Designing an antibody against a Yersiniaceae fimbrial-type adhesion domain

The target is a fimbrial-type adhesion domain-containing protein from Yersiniaceae: MFLRTGDNTLSGQLNYGVYVDTTRPQAGTYNLNFYLGKYQGSFTPVSHALNVRLTACTVTTPSQIRFGTVDAGSVAPVISPDSGIDLACNGRAPTVNVSYSAQAVSPTQTSSQLVMSNGQNQAQGTVRGFIGNGADADVGCNDAATSIHFGSPAKSLLANAASNQSHTIPLKWVLCPNATPVLGEGRASATLDIIWQ

The starting antibody Fv, numbered sequentially along each chain, is: VH: QVQLQESGPGLVKPSETLSLTCTVSGGSISGYRWSWIRQPPGKGLEWIGYITSEGFTRYNPSLRSRVTISVDTSKNQFSLKLSSVTAADTAVYYCARVERNKETGNSYLDIWGQGTMVTVSS VL: DIQMTQSPSSLSASVGDRVTITCQASQDIDDYLNWYQQKPGKAPKLLIYDATSLQTGVPSRFSGSGSGTDFTFTISSLQPEDIATYYCQQNFNGLLTFGLGTKVDIK

In silico complex, binder last:
Amino acid sequence: MFLRTGDNTLSGQLNYGVYVDTTRPQAGTYNLNFYLGKYQGSFTPVSHALNVRLTACTVTTPSQIRFGTVDAGSVAPVISPDSGIDLACNGRAPTVNVSYSAQAVSPTQTSSQLVMSNGQNQAQGTVRGFIGNGADADVGCNDAATSIHFGSPAKSLLANAASNQSHTIPLKWVLCPNATPVLGEGRASATLDIIWQ
Amino acid sequence: QVQLQESGPGLVKPSETLSLTCTVSGGSISGYRWSWIRQPPGKGLEWIGYITSEGFTRYNPSLRSRVTISVDTSKNQFSLKLSSVTAADTAVYYCARVERNKETGNSYLDIWGQGTMVTVSS
Amino acid sequence: DIQMTQSPSSLSASVGDRVTITCQASQDIDDYLNWYQQKPGKAPKLLIYDATSLQTGVPSRFSGSGSGTDFTFTISSLQPEDIATYYCQQNFNGLLTFGLGTKVDIK
């Protein structure tokens, strides 16, 4: 654990990505990457293909999520920069339904906690994700029920949303540092699949 | 040109609910976050919260128990309700558009309304 | 909770002077910092976003620099129309926090 400015700090980044083919109604591949700190790169998650035939959506999200530097020995939750998933959908149907699923690439402590590790696979803490209505301003390390569950069936994000406009889905990540500090850049990785109909 | 205009009562009695509406013209409400900010006389800016056109909200923790922000996309409007007001809630209230750098997620208030003064007095 | 410490609280300078305002965050906020100008009796106006990027239509005499915890806003040659209060604002954690402001006056 960690984080502060100086020699005893841990920094890292949580990066993720989502890919959508919006120029034709064809299958696309969607990726999510997670990193700890802005200094070191993160490791890329697994890609998933998404078929889009009736409504075409473009999905845009930050390529990485950086938690910054955390003081060594601190166990305070570290909240990611405010991020989101931007959808621009076009189609003949007046509405679109959007859902997500998530898969862990890094080891998990529980179905909703990614393990953040340094380059020597030493655990530094855990990461929870929160999406859509779950990305409330007060979420923290103990909010398992409202967090992203890796490996679970797809969950709804938007129901009957207007199909010819832009939408933004909130996304928030919380780093929960271990009490015993393990220094160095840490990373965690997962895949987030965005599905629409 | 996108423009924002605040409207609502300029005088509110203590313990009642402050209610304001922001009307967006010259552009669509979709694809952005929409924020309320207030400024007590002679003091600095305090962010109240935002809403997306999809209805997702985020509030300043210091005000969260008293704040509700809502959106009406058919009228291209969003609204603020602040309950149980006191004299400390006397301020100029601004609405603003939140634009985002979609690559980083950094956000900023790129278009502001002209503001409306709300006085809490008996 | 991220606090923004803005300095100085006020300053007076002559037309043509270089004006520098600083803003310090209580934690590393990367470049998630914006600068606003508020002229007397008017709504705030965005000048700088992402710490260094100049908003469209803003004169080039305004600039921003810094990252992490220490940020600087500069007016390279102060003009009479620059009389205003300037605010920094962070959004790193999704809770928008403003500095207390710096009032800039002409001598």

All structures and binding outcomes here are computed, not measured.

How would you rate heavy-chain E54->D in CDR-H2: does it help, hurt or make no difference? It is predicted to help greatly. The glutamate rests against the target's L158 and H167 and hydrogen-bonds to H167. Aspartate does all of this with one methylene less, and nearby heavy-chain T52 now meets the target's T168. The shorter side chain probably lets the loop sit closer while keeping its hydrogen bond. This variant becomes the baseline, the design on which the next mutation is made.

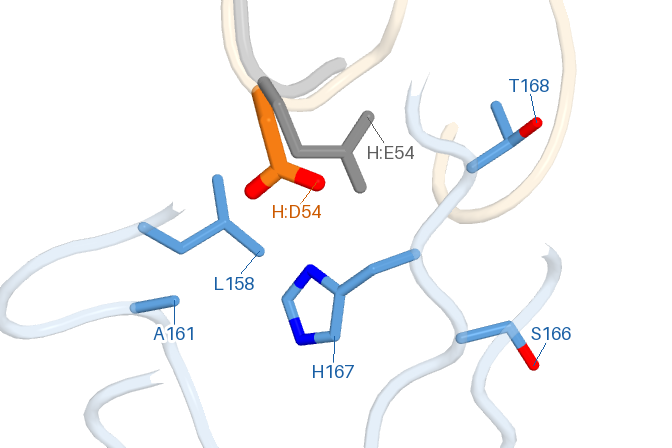
Heavy-chain E54->D beside target L158, H167 and T168, with the old side chain gray, the new one orange and the target's residues blue. Only one of the repeated predictions is pictured each time, with dashes for its possible hydrogen bonds; a bond that most other predictions lack is treated as absent in the text.

Would heavy-chain D54->A strengthen the antibody's grip on the target? No, the predicted grip is far weaker. Alanine lacks the carboxylate that bonds to the target's H167, and the complex can no longer be modelled reliably, so there are no new contacts to read. Shortness alone is evidently not enough: the position seems to need a polar group at the right reach. D54 stays.

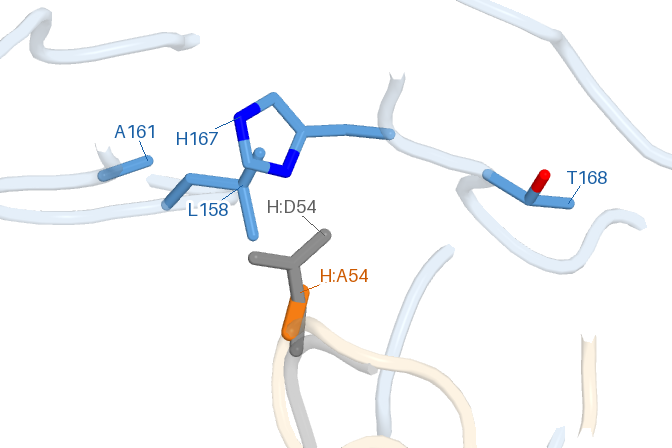
Heavy-chain D54->A beside target L158, H167 and T168.

Does heavy-chain Y32->S in CDR-H1 improve binding, or is it a liability? It is a predicted liability. The tyrosine only grazes the target's T168, and serine makes no lasting contact at all. Heavy-chain T52 also loses touch with that same threonine, which suggests that the ring supports the surrounding loops more than it grips the target. The baseline keeps its tyrosine.

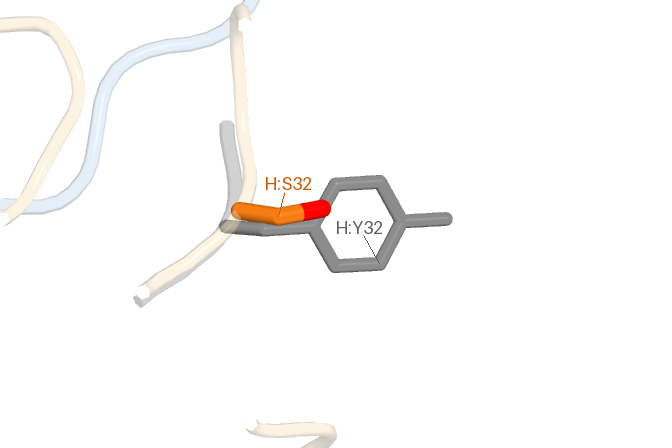
Heavy-chain Y32->S, with no target residue near enough to be drawn.

What's the verdict on heavy-chain G31->L and F56->L together with light-chain F92->R? Unfavourable, with much weaker predicted binding. In the baseline, heavy-chain G31 forms a backbone hydrogen bond with the target's S166, and heavy-chain F56 lies across target G132, N133, L158, I169 and P170. Light-chain F92, in CDR-L3, nestles against target F67 and P81.

The variant yields no trustworthy arrangement. Leucine might crowd the glycine's close approach or cover less surface than a phenyl ring, and arginine brings charge to a nonpolar patch. We cannot tell which matters, and all three are dropped.

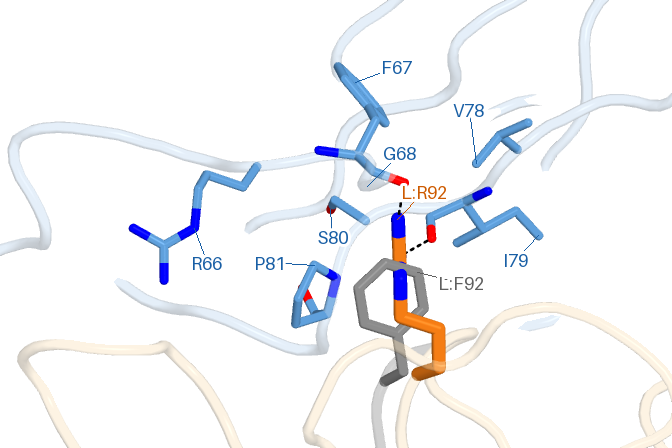
Light-chain F92->R near target F67, S80 and P81.

How should a variant with heavy-chain S53->Y and E103->K plus light-chain N93->Y rank against the baseline? Far below it in predicted binding. Heavy-chain 53 goes from brushing the target's S166 to leaning on Q165 and H167, and light-chain 93 trades slight contact with target I79 and S80 for contact with V78. Heavy-chain 103, in CDR-H3, reverses its charge but still just skims target P62.

Elsewhere, heavy-chain S30 gains a hydrogen bond to target Q165, while heavy-chain T52 parts from target T168. These contacts do not explain so large a decline, but they show that added contact need not mean a better design. The baseline stands.

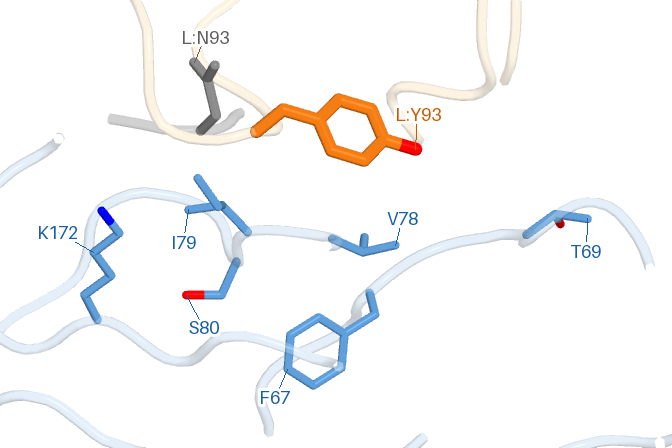
Light-chain N93->Y near target V78, I79 and S80.

If you tried heavy-chain T52->S, Y59->I and G105->I, what would you anticipate? The prediction is a steep decline. Without its methyl group, residue 52 no longer holds the target's T168, while residue 59 makes no lasting contact in either form. G105, in CDR-H3, lightly touches target P62, D82 and S83, whereas isoleucine presses on P62, P81 and S83.

Light-chain F92 gains a backbone hydrogen bond with target D82, but heavy-chain R33 loses its bond to the target's S83 backbone, and light-chain D28 lets go of target T69. The added bulk may shift the interface, though no mutation is tested alone. None is kept.

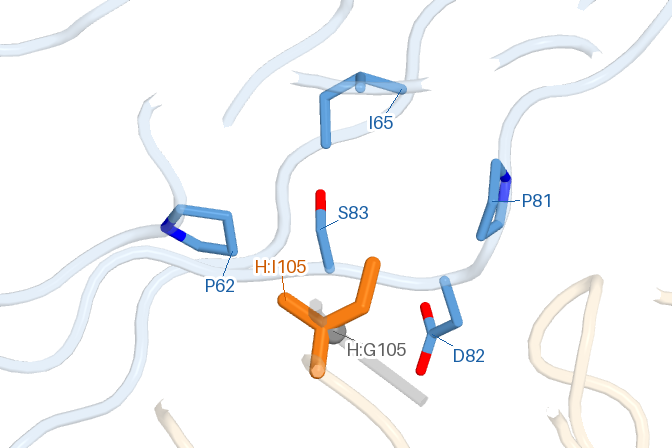
Heavy-chain G105->I near target P62, P81, D82 and S83.

Is heavy-chain S30->Y in CDR-H1 helpful, harmful or neutral? It is predicted to help. Serine reaches only the target's Q165, while tyrosine spreads over A162, Q165 and H167. A flat ring plausibly suits this patch by covering both the small alanine and the histidine. The gain comes even though heavy-chain Y50 loses its hydrogen bond to target D82 and light-chain D28 no longer rests on target T69. Y30 joins the baseline.

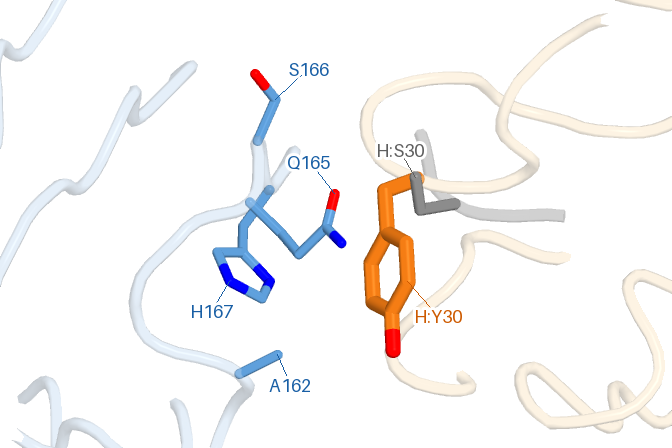
Heavy-chain S30->Y beside target A162, Q165 and H167.

Would heavy-chain T104->S with light-chain D31->S and L96->W tighten the grip? No, predicted binding stays roughly where it was. None of these positions, in CDR-H3, CDR-L1 and CDR-L3 respectively, holds the target steadily before or after. Heavy-chain T52 picks up target P170, heavy-chain R58 bonds to the backbone of target A135, and light-chain D28 returns to target T69, all without clear benefit. The baseline is unchanged.

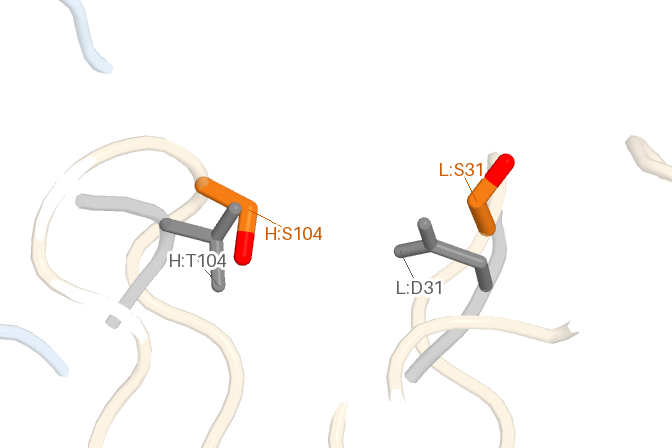
Heavy-chain T104->S and light-chain D31->S, with no target residue near enough to be drawn.

Does combining heavy-chain T104->S and Y108->W with light-chain L96->W improve binding, or set it back? It improves predicted binding. S104 now just reaches the target's P81, and neither tryptophan, like the residues they replace, makes steady contact. The notable changes surround target D82: heavy-chain R33 bonds to its backbone, and heavy-chain Y50 settles against it and regains its hydrogen bond.

The larger rings may brace the loops from within. Comparison with the previous round hints at Y108->W in CDR-H3, but that round also changed light-chain D31, so the credit belongs to the set. All three mutations enter the baseline.

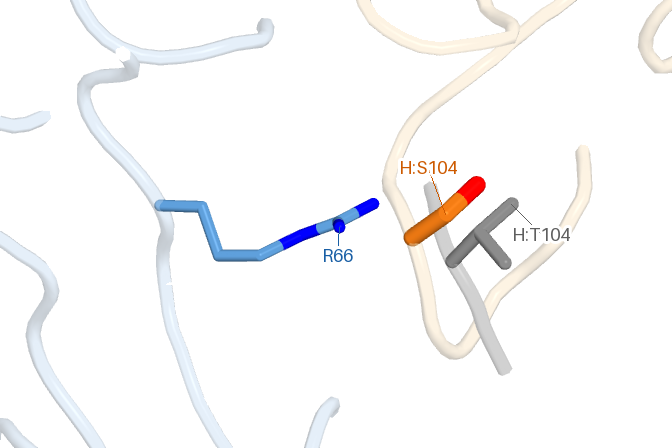
Heavy-chain T104->S with target R66.

What's the verdict on light-chain N93->H in CDR-L3? Neutral, with predicted binding about the same. Asparagine skims the target's I79 and S80, and histidine makes a hydrogen bond to the I79 backbone. Meanwhile, heavy-chain R33 loses its bond to the backbone of target D82, and heavy-chain T52 slips off target P170. Gain and losses may cancel, and N93 remains.

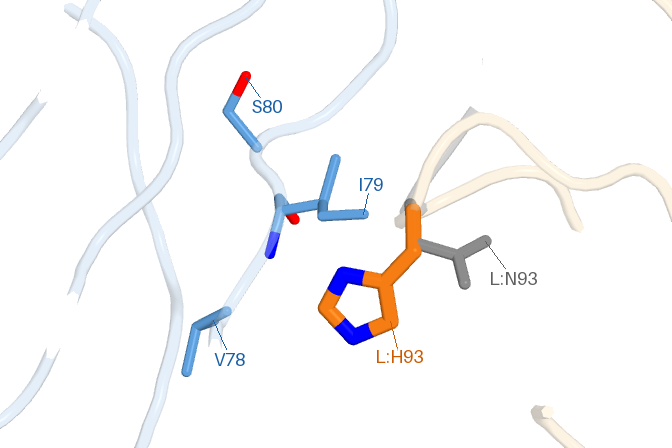
Light-chain N93->H near target V78, I79 and S80.

Where should heavy-chain G55->T in CDR-H2 rank against the baseline? About level in predicted binding. Glycine hardly touches the target's N133, and threonine finds no steady partner. Heavy-chain R58 gains contact with target K172 as heavy-chain T52 loses target P170. The position seems to tolerate a small side chain without profiting from it, so the glycine stays.

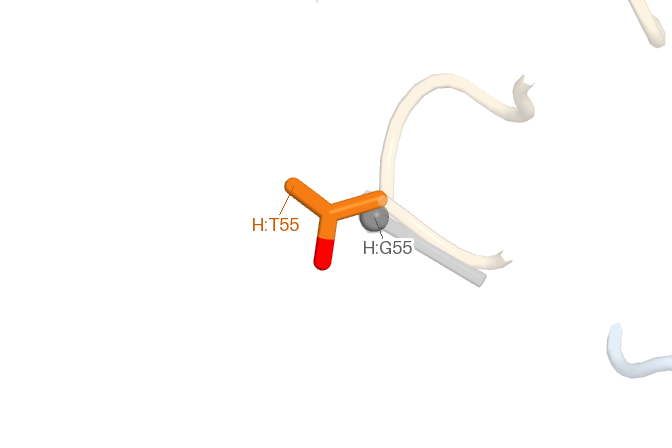
Heavy-chain G55->T, with no target residue near enough to be drawn.

What would you expect from light-chain Y32->H in CDR-L1? Essentially no predicted change. Both rings lie against the target's P81, and proline commonly pairs well with an aromatic face. Keeping that contact may be why the design withstands other losses: heavy-chain R33's bond to the target D82 backbone, heavy-chain T52's contact with target P170, and light-chain D30's salt bridge with target R66. The mutation is not carried forward.

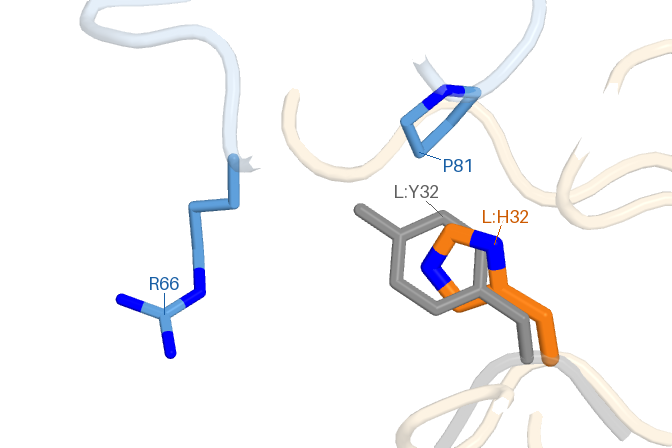
Light-chain Y32->H near target R66 and P81.

How would you rate heavy-chain S53->K and R100->F with light-chain D31->E? They are predicted to hurt badly. In the baseline, heavy-chain S53 only brushes the target's S166, and light-chain D31 has no steady partner. R100, in CDR-H3, forms a salt bridge with target D86 and a hydrogen bond to target T168, and phenylalanine can do neither.

With no dependable model of the new complex, the lost arginine is only a suspect. Heavy-chain 53 also grew larger here, as it did in an earlier poor combination. The baseline holds.

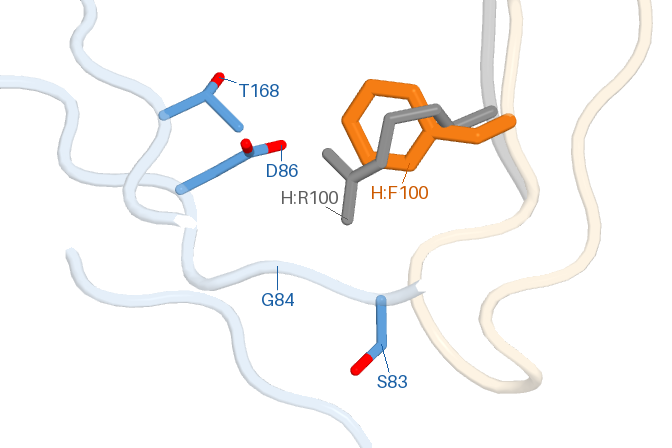
Heavy-chain R100->F near target G84, D86 and T168.

Would light-chain D30->F in CDR-L1 strengthen the grip? No, predicted binding barely moves. Aspartate forms a salt bridge with the target's R66, while phenylalanine lies against R66 and G68. An aromatic ring can pair with arginine too, so one interaction probably substitutes for the other. D30 is retained.

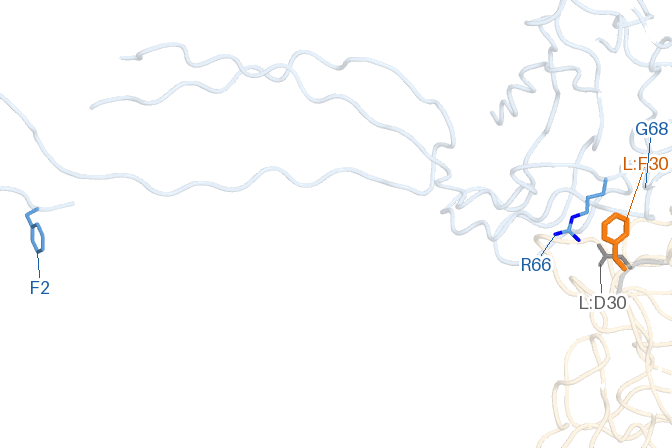
Light-chain D30->F near target R66 and G68.

The best design overall carries heavy-chain S30->Y, E54->D, T104->S and Y108->W with light-chain L96->W. It is predicted to bind far better than the start, and its interface is modelled with confidence.

Its sequence is: VH: QVQLQESGPGLVKPSETLSLTCTVSGGSIYGYRWSWIRQPPGKGLEWIGYITSDGFTRYNPSLRSRVTISVDTSKNQFSLKLSSVTAADTAVYYCARVERNKESGNSWLDIWGQGTMVTVSS VL: DIQMTQSPSSLSASVGDRVTITCQASQDIDDYLNWYQQKPGKAPKLLIYDATSLQTGVPSRFSGSGSGTDFTFTISSLQPEDIATYYCQQNFNGLWTFGLGTKVDIK

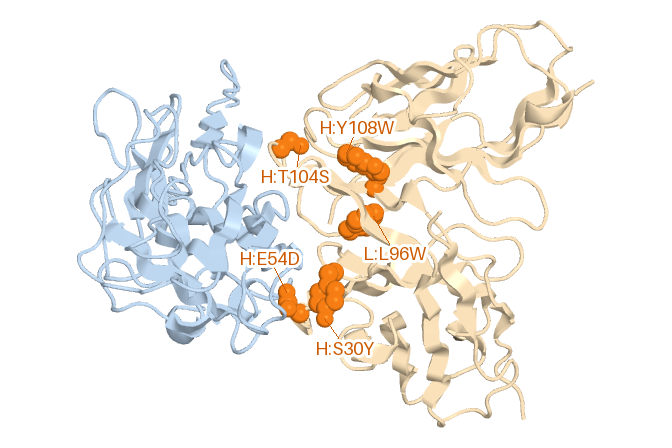
The whole final complex, with the target pale blue, the antibody pale orange and the side chains that differ from the start as orange spheres.

So what does this target want? The predictions favor a close fit along its stretch from A162 to P170. The clearest evidence is for a short acidic side chain at heavy-chain 54, bonding to target H167, and a tyrosine at heavy-chain 30. Heavy-chain Y32 is worth keeping despite its slight contact. Heavy-chain G31, T52 and F56 complete this side with a backbone bond and nonpolar contacts, though each was changed only in combination.

The modelled interface also meets the target's acids with arginines: heavy-chain R33 and R58 at D82, R100 at D86, and framework R64 at D136 and D138. Heavy-chain Y50 adds a hydrogen bond to target D82, and the rings of light-chain 32 and 92 cover target P81. Tryptophans at heavy-chain 108 and light-chain 96, with serine at heavy-chain 104, are favored as a set, while the substitutions tried singly at heavy-chain 55 and light-chain 30, 32 and 93 make little difference.

The predictions argue against removing the carboxylate at heavy-chain 54 or the ring at heavy-chain 32. Less certainly, they warn against bulk at heavy-chain 31, 53 and 105, and against giving up heavy-chain R100 or the phenylalanines at heavy-chain 56 and light-chain 92.